# Minibinder edits against a KANL3/Tex30 alpha/beta hydrolase-like protein

The target was a KANL3/Tex30 alpha/beta hydrolase-like domain-containing protein from Actinomycetota.

Target sequence: MAEIRDLPTEQGPGRGHIYSADVPARADIVLGHGAGGGIGAADLMLLASSLPGHGYRVILIEQPWKVAGRKIAGRPPTLDAAWLPMLAGLDLSDRVVVGGRSAGARVACRTAYDVGASGVLCLSFPLHPPGKPESSRAHELRAPGERGIPVRVIQGRADPFGTPAEVRAELANPEWVIEVAGAHSFGRRPIDVLDAALAVLPALIGADA

Starting binder sequence: MRVGDKGEVEVYDSDTDDKDKRYDYTFQFLSKGKTYFFKVSVPEKDFSEDTFFRLMREKVDEILR

The two are predicted to dock like this:
Amino acid sequence: MAEIRDLPTEQGPGRGHIYSADVPARADIVLGHGAGGGIGAADLMLLASSLPGHGYRVILIEQPWKVAGRKIAGRPPTLDAAWLPMLAGLDLSDRVVVGGRSAGARVACRTAYDVGASGVLCLSFPLHPPGKPESSRAHELRAPGERGIPVRVIQGRADPFGTPAEVRAELANPEWVIEVAGAHSFGRRPIDVLDAALAVLPALIGADA
Amino acid sequence: MRVGDKGEVEVYDSDTDDKDKRYDYTFQFLSKGKTYFFKVSVPEKDFSEDTFFRLMREKVDEILR
Repeated sequence: MAEIRDLPTEQGPGRGHIYSADVPARADIVLGHGAGGGIGAADLMLLASSLPGHGYRVILIEQPWKVAGRKIAGRPPTLDAAWLPMLAGLDLSDRVVVGGRSAGARVACRTAYDVGASGVLCLSFPLHPPGKPESSRAHELRAPGERGIPVRVIQGRADPFGTPAEVRAELANPEWVIEVAGAHSFGRRPIDVLDAALAVLPALIGADA
Repeated sequence: MRVGDKGEVEVYDSDTDDKDKRYDYTFQFLSKGKTYFFKVSVPEKDFSEDTFFRLMREKVDEILR
């Protein structure tokens, strides 16, 4: 079961939900949530409940706005400003993958270098608003790789914020994007997200050897 | 989140529009088996949850007309 830890920030406390590995951890996996939901998203919960059995400690991060009971993030630029001190308040392994779903994936991409991440795991990266491909966030998606930090993306086939093909076009290697069924919240099969995460995590922690 | 008996909204994305000094939020709105996407844009100087939700409800009502 999760250990709960308050994480002070200048915006009030965030919260870490820590799911310890059953064996000595291979890495820490730190995941943020989306702009309107919390850590109860099906993909986040399945990863948190299942990855520890594969040797990963999982930490789900609740942003201060969510802890305070707000329905949406208040000011969009504040997510990174809260995330950085929250991660600094955790005793993280030398091998840490940061990531999240949707807005949380964007935060992880933007901050990966500053937090010293080993890799970035994106769940439903919101490449652009629906119908507005010119409003692209590809620069955020590419930022970790420009600093030598690997990125892997799990993307729903019908995601209106960016199809797997659109996301692949923005990365150096199309194999870094794993397509699963569904849309932005994926489908009714969260196991497909778990299987994809298990397949890509070794590359994100540098364990290919 | 529920919007009365009209459906459910979920905030999927947010950005800052530095040119016009606005915060932009993208929503999915699910109503009676149909999916809609819309944007709510709030001036930075006028931002509050009340202003945001008022504008969101106006968009939902426009969609359902």

All structures and outcomes described here were predicted by computation, and none was verified experimentally.

## Trial 1: Y12I

Binder Y12, in strand 2, lay against target F161 and H184 and hydrogen-bonded to target S185 and, through its backbone, S102. Y12I was predicted to improve binding, and the variant became the incumbent.

I12 kept only the S102 and F161 contacts, while binder D13 also reached F161. A compact nonpolar side chain may have fitted this site better than a bulky phenol.

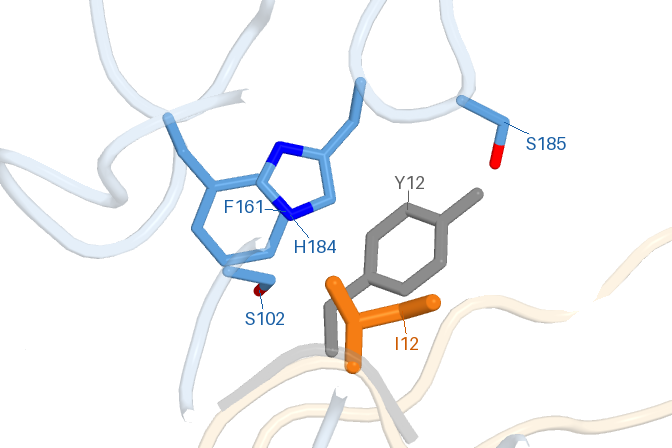
Y12I, with the old side chain in gray, the new one in orange, and target S102, F161, H184 and S185 in blue. Only one of the repeated predictions is pictured each time, with dashes for its possible hydrogen bonds; the text goes by what most predictions agree on, which may be fewer bonds.

## Trial 2: D15Y

Binder D15, in strand 2, formed salt bridges with target R106 and R137. With D15Y in place, predicted binding was far weaker than for the incumbent, and D15 was retained.

The tyrosine only grazed target P76. Removing the charge partner of both arginines probably outweighed a new hydrogen bond from binder Y25 to the backbone of target A73.

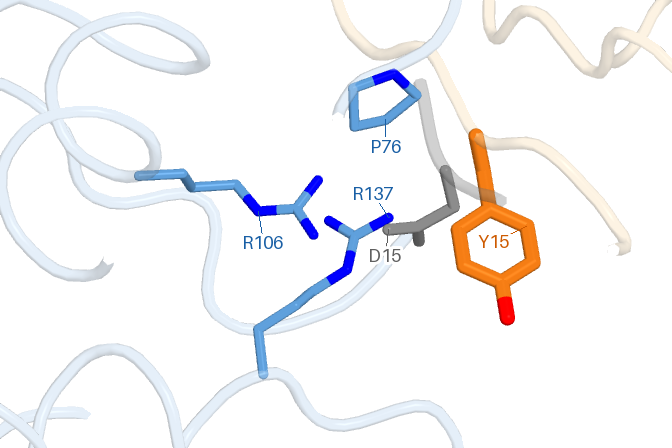
D15Y with target P76, R106 and R137.

## Trial 3: E44I

Binder E44, in a loop, made marginal contact with target R75. With E44I, modelled binding weakened, and the edit was dropped.

I44 was just as peripheral, so the contacts did not explain the loss. Longer-range attraction between glutamate and arginine may have mattered.

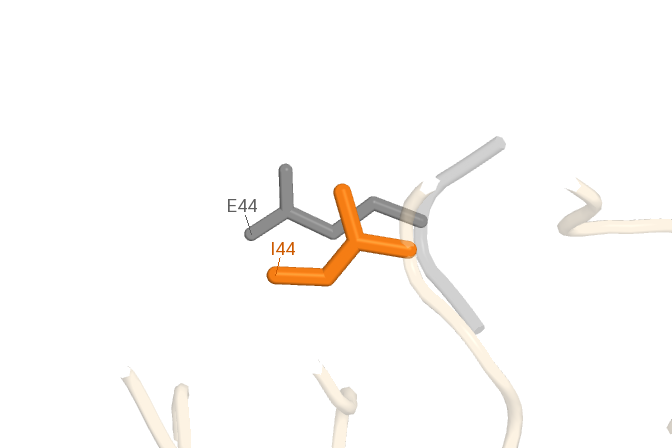
E44I, with no target residue near enough to be drawn.

## Trial 4: E44L

E44L placed leucine at the same binder position, on the fringe of target R75. The variant was predicted to underperform the incumbent, and E44 stayed.

L44 scarcely reached R75, although binder Y25 gained a hydrogen bond to the backbone of target A73. Both aliphatic replacements thus carried a cost, suggesting a role for the charge or polarity of E44.

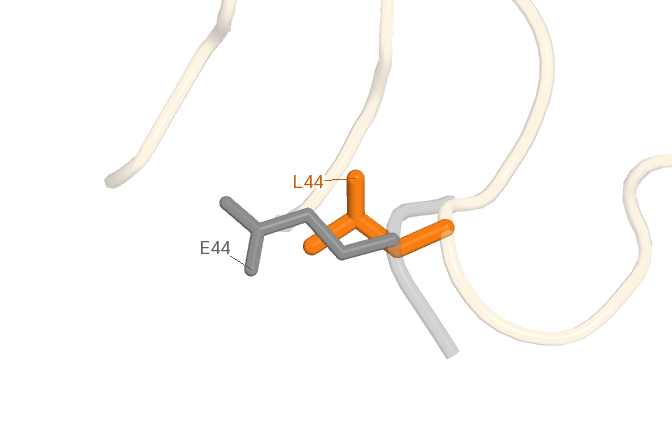
E44L, with no target residue within drawing range.

## Trial 5: F37M

Binder F37, in strand 4, rested on target P130, P160 and F161. The computed effect of F37M on binding was neutral, and the incumbent stood.

M37 kept only P130; binder T26 also lost target F161, while binder M1 gained target K71. A flexible hydrophobic side chain appeared to be an adequate substitute for the ring.

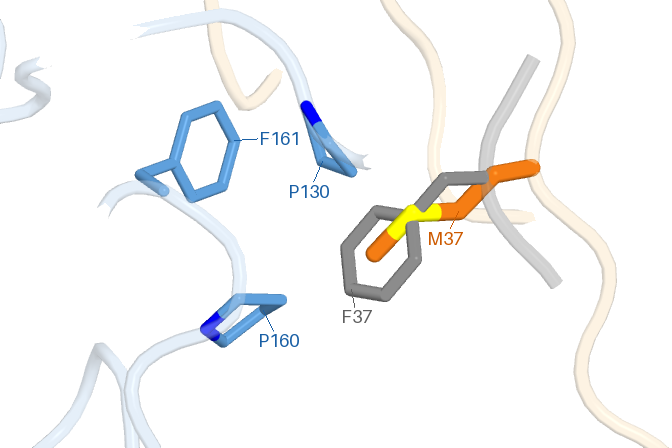
F37M with target P130, P160 and F161.

## Trial 6: E10G

Binder E10, in strand 2, packed against target G36. The prediction for E10G was that binding held steady, and the edit was not adopted.

G10 made no persistent contact with the target, which suggested that the glutamate side chain had contributed little.

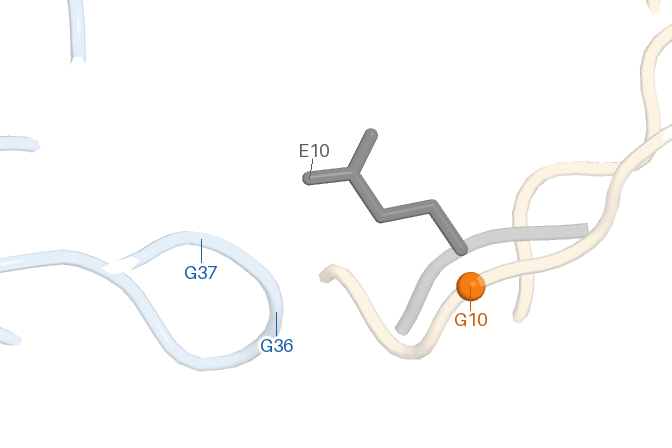
E10G beside target G36 and G37.

## Trial 7: I12N

Binder I12 touched target F161 and hydrogen-bonded through its backbone to target S102. With I12N in place, computed binding was much weaker than for the incumbent, so I12 remained.

N12 preserved both contacts and added target H184. Among other shifts, binder D13 gained target P126 and binder F47 lost target G74. Burying a polar amide against F161 probably cost more in lost hydration than it returned, consistent with isoleucine also outranking tyrosine.

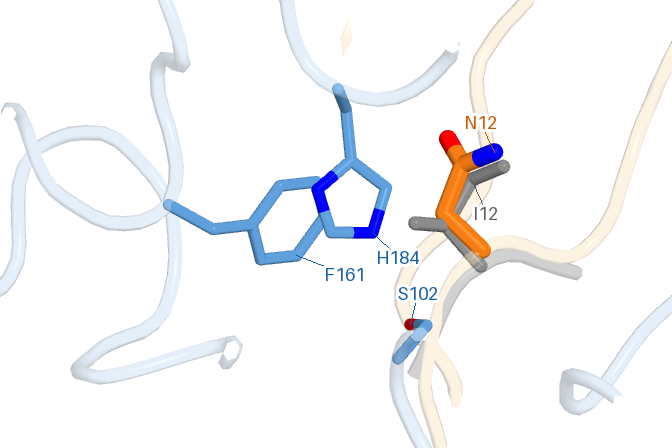
I12N with target S102, F161 and H184.

## Trial 8: Y25S

Binder Y25, in strand 3, hydrogen-bonded to the backbone of target G74. With Y25S, predicted binding weakened, and the tyrosine was kept.

S25 only brushed target I72. Binder Y23 exchanged target P76 for I72 and the A73 backbone, and binder F47 lost G74. Serine offered a hydroxyl but was probably too short to deliver it to this target loop.

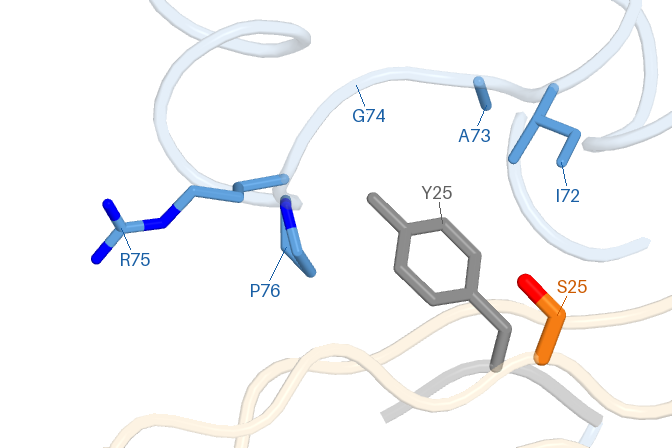
Y25S with target I72, A73, G74, R75 and P76.

## Trial 9: D13Q

Binder D13, in strand 2, formed salt bridges with target R106 and R137 and touched target F161. The D13Q variant was predicted to perform like the incumbent and was not carried forward.

Q13 hydrogen-bonded to target S102 and R106 and lay against A103, P126 and F161. These contacts may have offset the lost salt bridges, implying that this position did not require a charge.

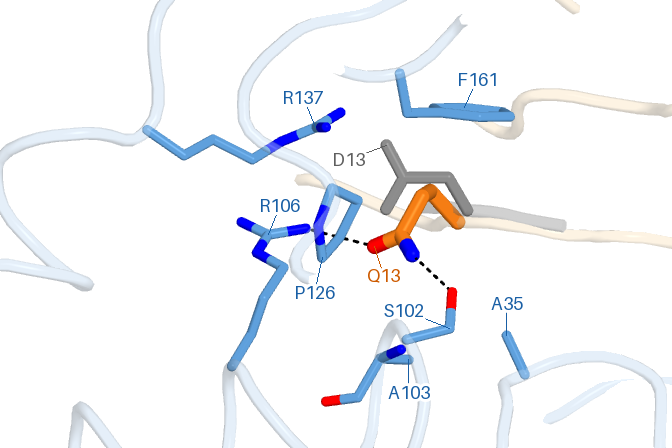
D13Q among target residues including S102, R106, P126, R137 and F161.

## Trial 10: K21G

Binder K21, in strand 3, had no stable contact with the target. The predicted effect of K21G on binding was detrimental, and K21 was retained.

G21 likewise made none, but binder Y25 moved its hydrogen bond from the backbone of target G74 to that of A73 and met I72. Glycine favors strands poorly and may have loosened the binder's sheet.

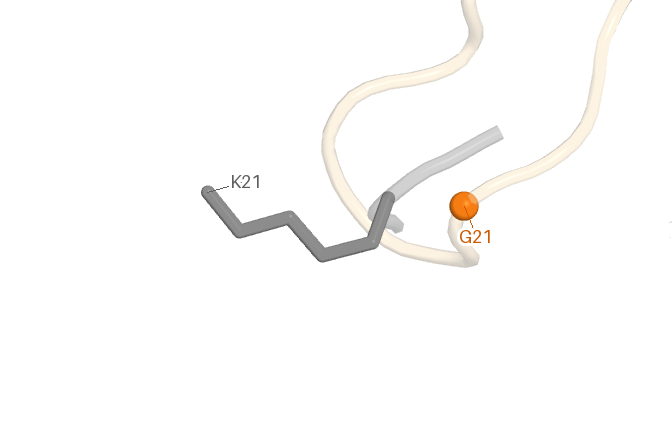
K21G, with no target residue close enough to appear.

## Trial 11: F47V

Binder F47, in a loop, leaned on target G74 and R75. For F47V, modelled binding was essentially unchanged, and the incumbent stood.

V47 retained R75 alone, so the ring's additional reach to G74 seemed dispensable.

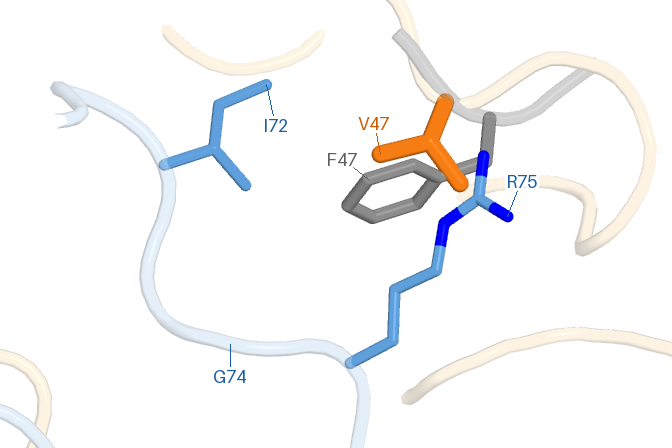
F47V with target I72, G74 and R75.

## Trial 12: D15P

D15P removed the binder aspartate that paired with target R106 and R137. With proline in place, binding was expected to be weaker than for the incumbent, and the edit was discarded.

P15 packed against target P76, binder D18 formed a salt bridge with target R75, and binder Y25 gained target I72 and A73. These contacts may have partly compensated for the missing charge, leaving a smaller penalty than tyrosine had.

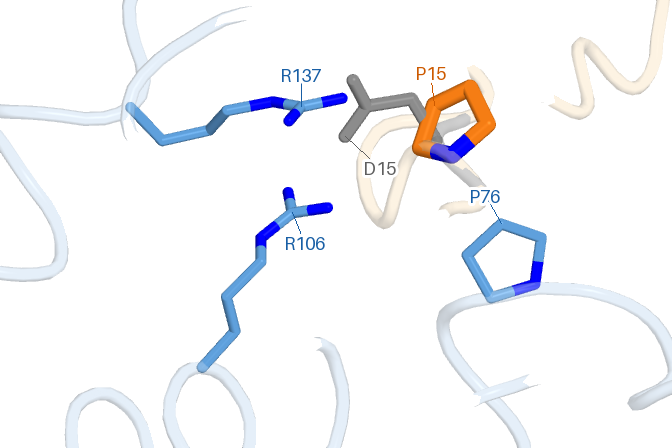
D15P with target P76, R106 and R137.

## Trial 13: K39Y

Binder K39, in strand 4, sat near another positive charge, target K132. With K39Y, predicted binding held steady, and the edit was not kept.

Y39 lay against target P129 and K132 and hydrogen-bonded to the P130 backbone. The contacts did not explain why removing a like-charge pair and adding packing brought no gain.

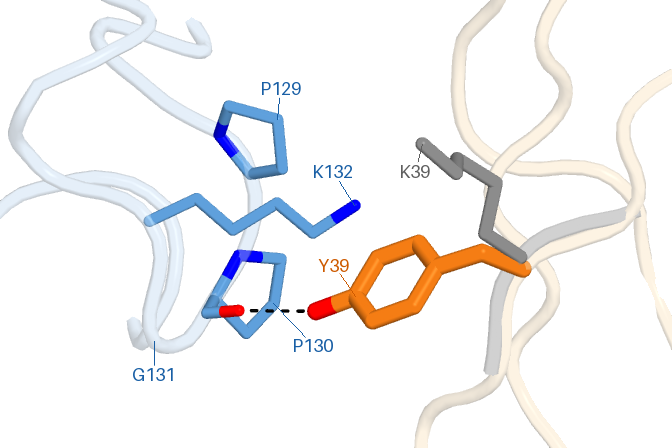
K39Y with target P129, P130, G131 and K132.

## Trial 14: D13M

D13M replaced binder D13, which still bridged to target R106 and R137 and touched F161. The variant was predicted to outperform the incumbent by a wide margin and took its place.

M13 nestled against target P126, H128, P129, R137 and F161. Binder S14 also gained target P76, and binder E49 and F53 gained target I72. The long, flexible, nonpolar side chain probably filled this ring-lined site better than aspartate or glutamine, while binder D15 continued to pair with both arginines.

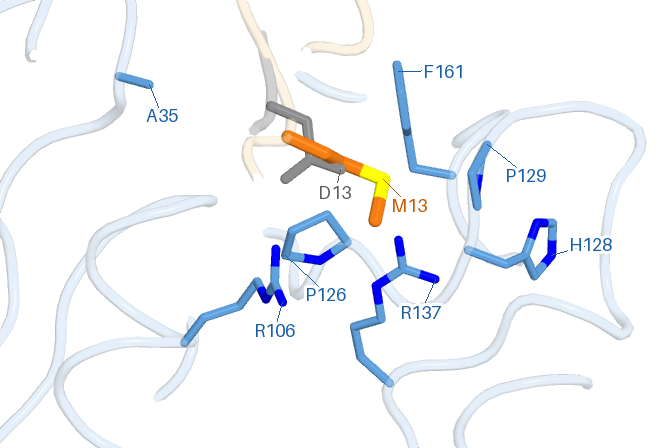
D13M among target residues including P126, H128, P129, R137 and F161.

## Trial 15: F52I

Binder F52, in helix 1, rested against target I72. The computed effect of F52I on binding was favorable, and the edit joined Y12I and D13M in the incumbent.

I52 still touched I72, which gained binder V11 and lost binder E49 as partners; binder Y23 also reached target P77. The smaller, branched side chain may have let the target loop settle more closely against the binder.

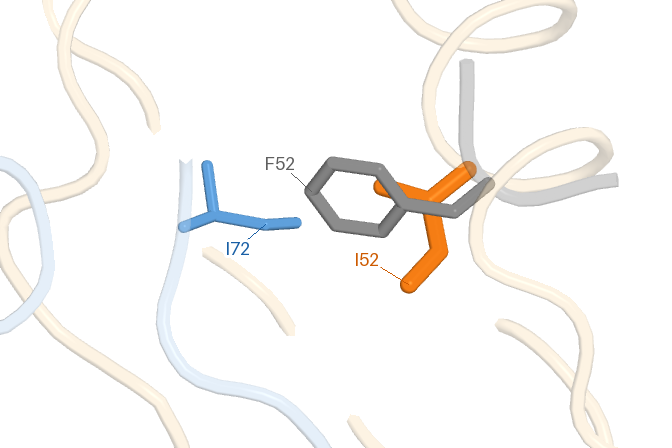
F52I beside target I72.

## Trial 16: D15E

D15E lengthened by one methylene the binder side chain that bridged target R106 and R137. The prediction was that binding deteriorated sharply, and D15 stayed.

E15 kept both salt bridges, but binder S14 lost its packing with target P76 and its backbone hydrogen bond to R106. Binder Y25, T26 and E44 gained contacts elsewhere. The extra length probably displaced the adjacent backbone, suggesting that geometry mattered here as well as charge.

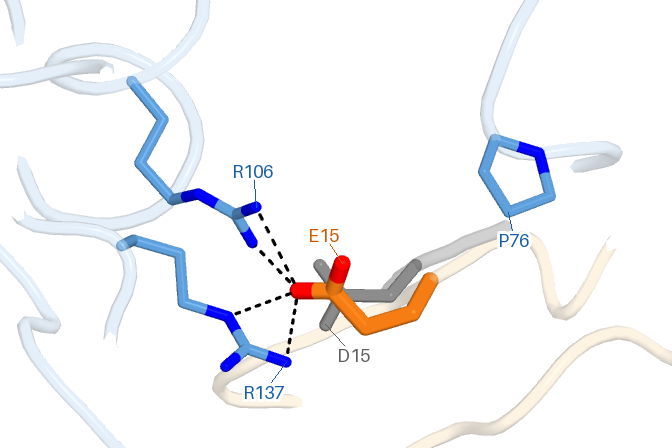
D15E with target P76, R106 and R137.

## Trial 17: Y23F

Binder Y23, in strand 3, lay along target R75, P76 and P77. With Y23F in place, predicted binding was about the same as for the incumbent, which was retained.

F23 made the same contacts, so the hydroxyl appeared to add little to the packing of the ring.

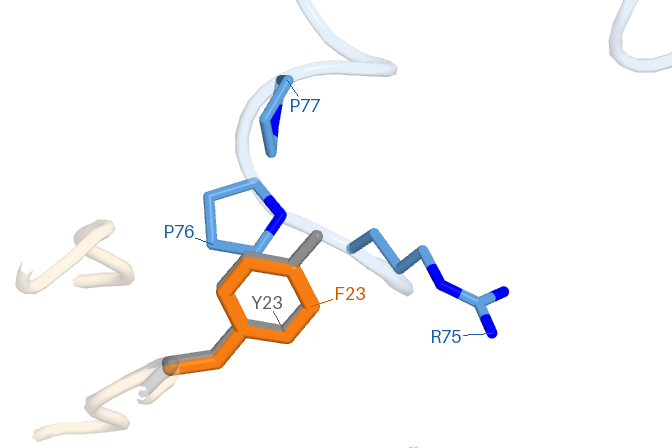
Y23F with target R75, P76 and P77.

## Final design and target preferences

The best design carried Y12I, D13M and F52I. It was predicted to bind far better than the starting design, and its interface was modelled with confidence.

Final binder sequence: MRVGDKGEVEVIMSDTDDKDKRYDYTFQFLSKGKTYFFKVSVPEKDFSEDTIFRLMREKVDEILR

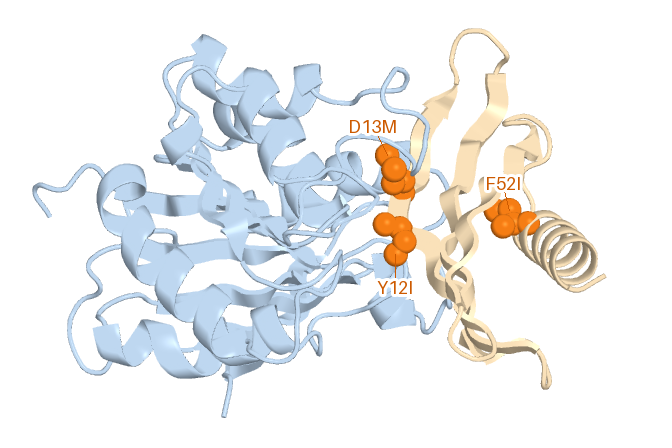
The final complex, with the target in pale blue, the binder in pale orange and the side chains that differ from the start as orange spheres.

The predictions favored an interface centered on binder strand 2. They preferred a compact aliphatic residue at position 12 against target F161, methionine at 13 among target P126, H128, P129 and F161, and aspartate at 15 between target R106 and R137. Along the target loop around I72 and G74, they favored isoleucine over phenylalanine at binder position 52 and the long reach of tyrosine at 25. Binder positions 10, 23, 37, 39 and 47 each tolerated the one replacement tried, without gain.

The predictions argued against a polar amide at binder position 12, a short side chain at 25, and every tested replacement of D15, even the like-charged glutamate. They also disfavored glycine at 21 and aliphatic residues at 44, although those binder positions had little or no direct contact with the target.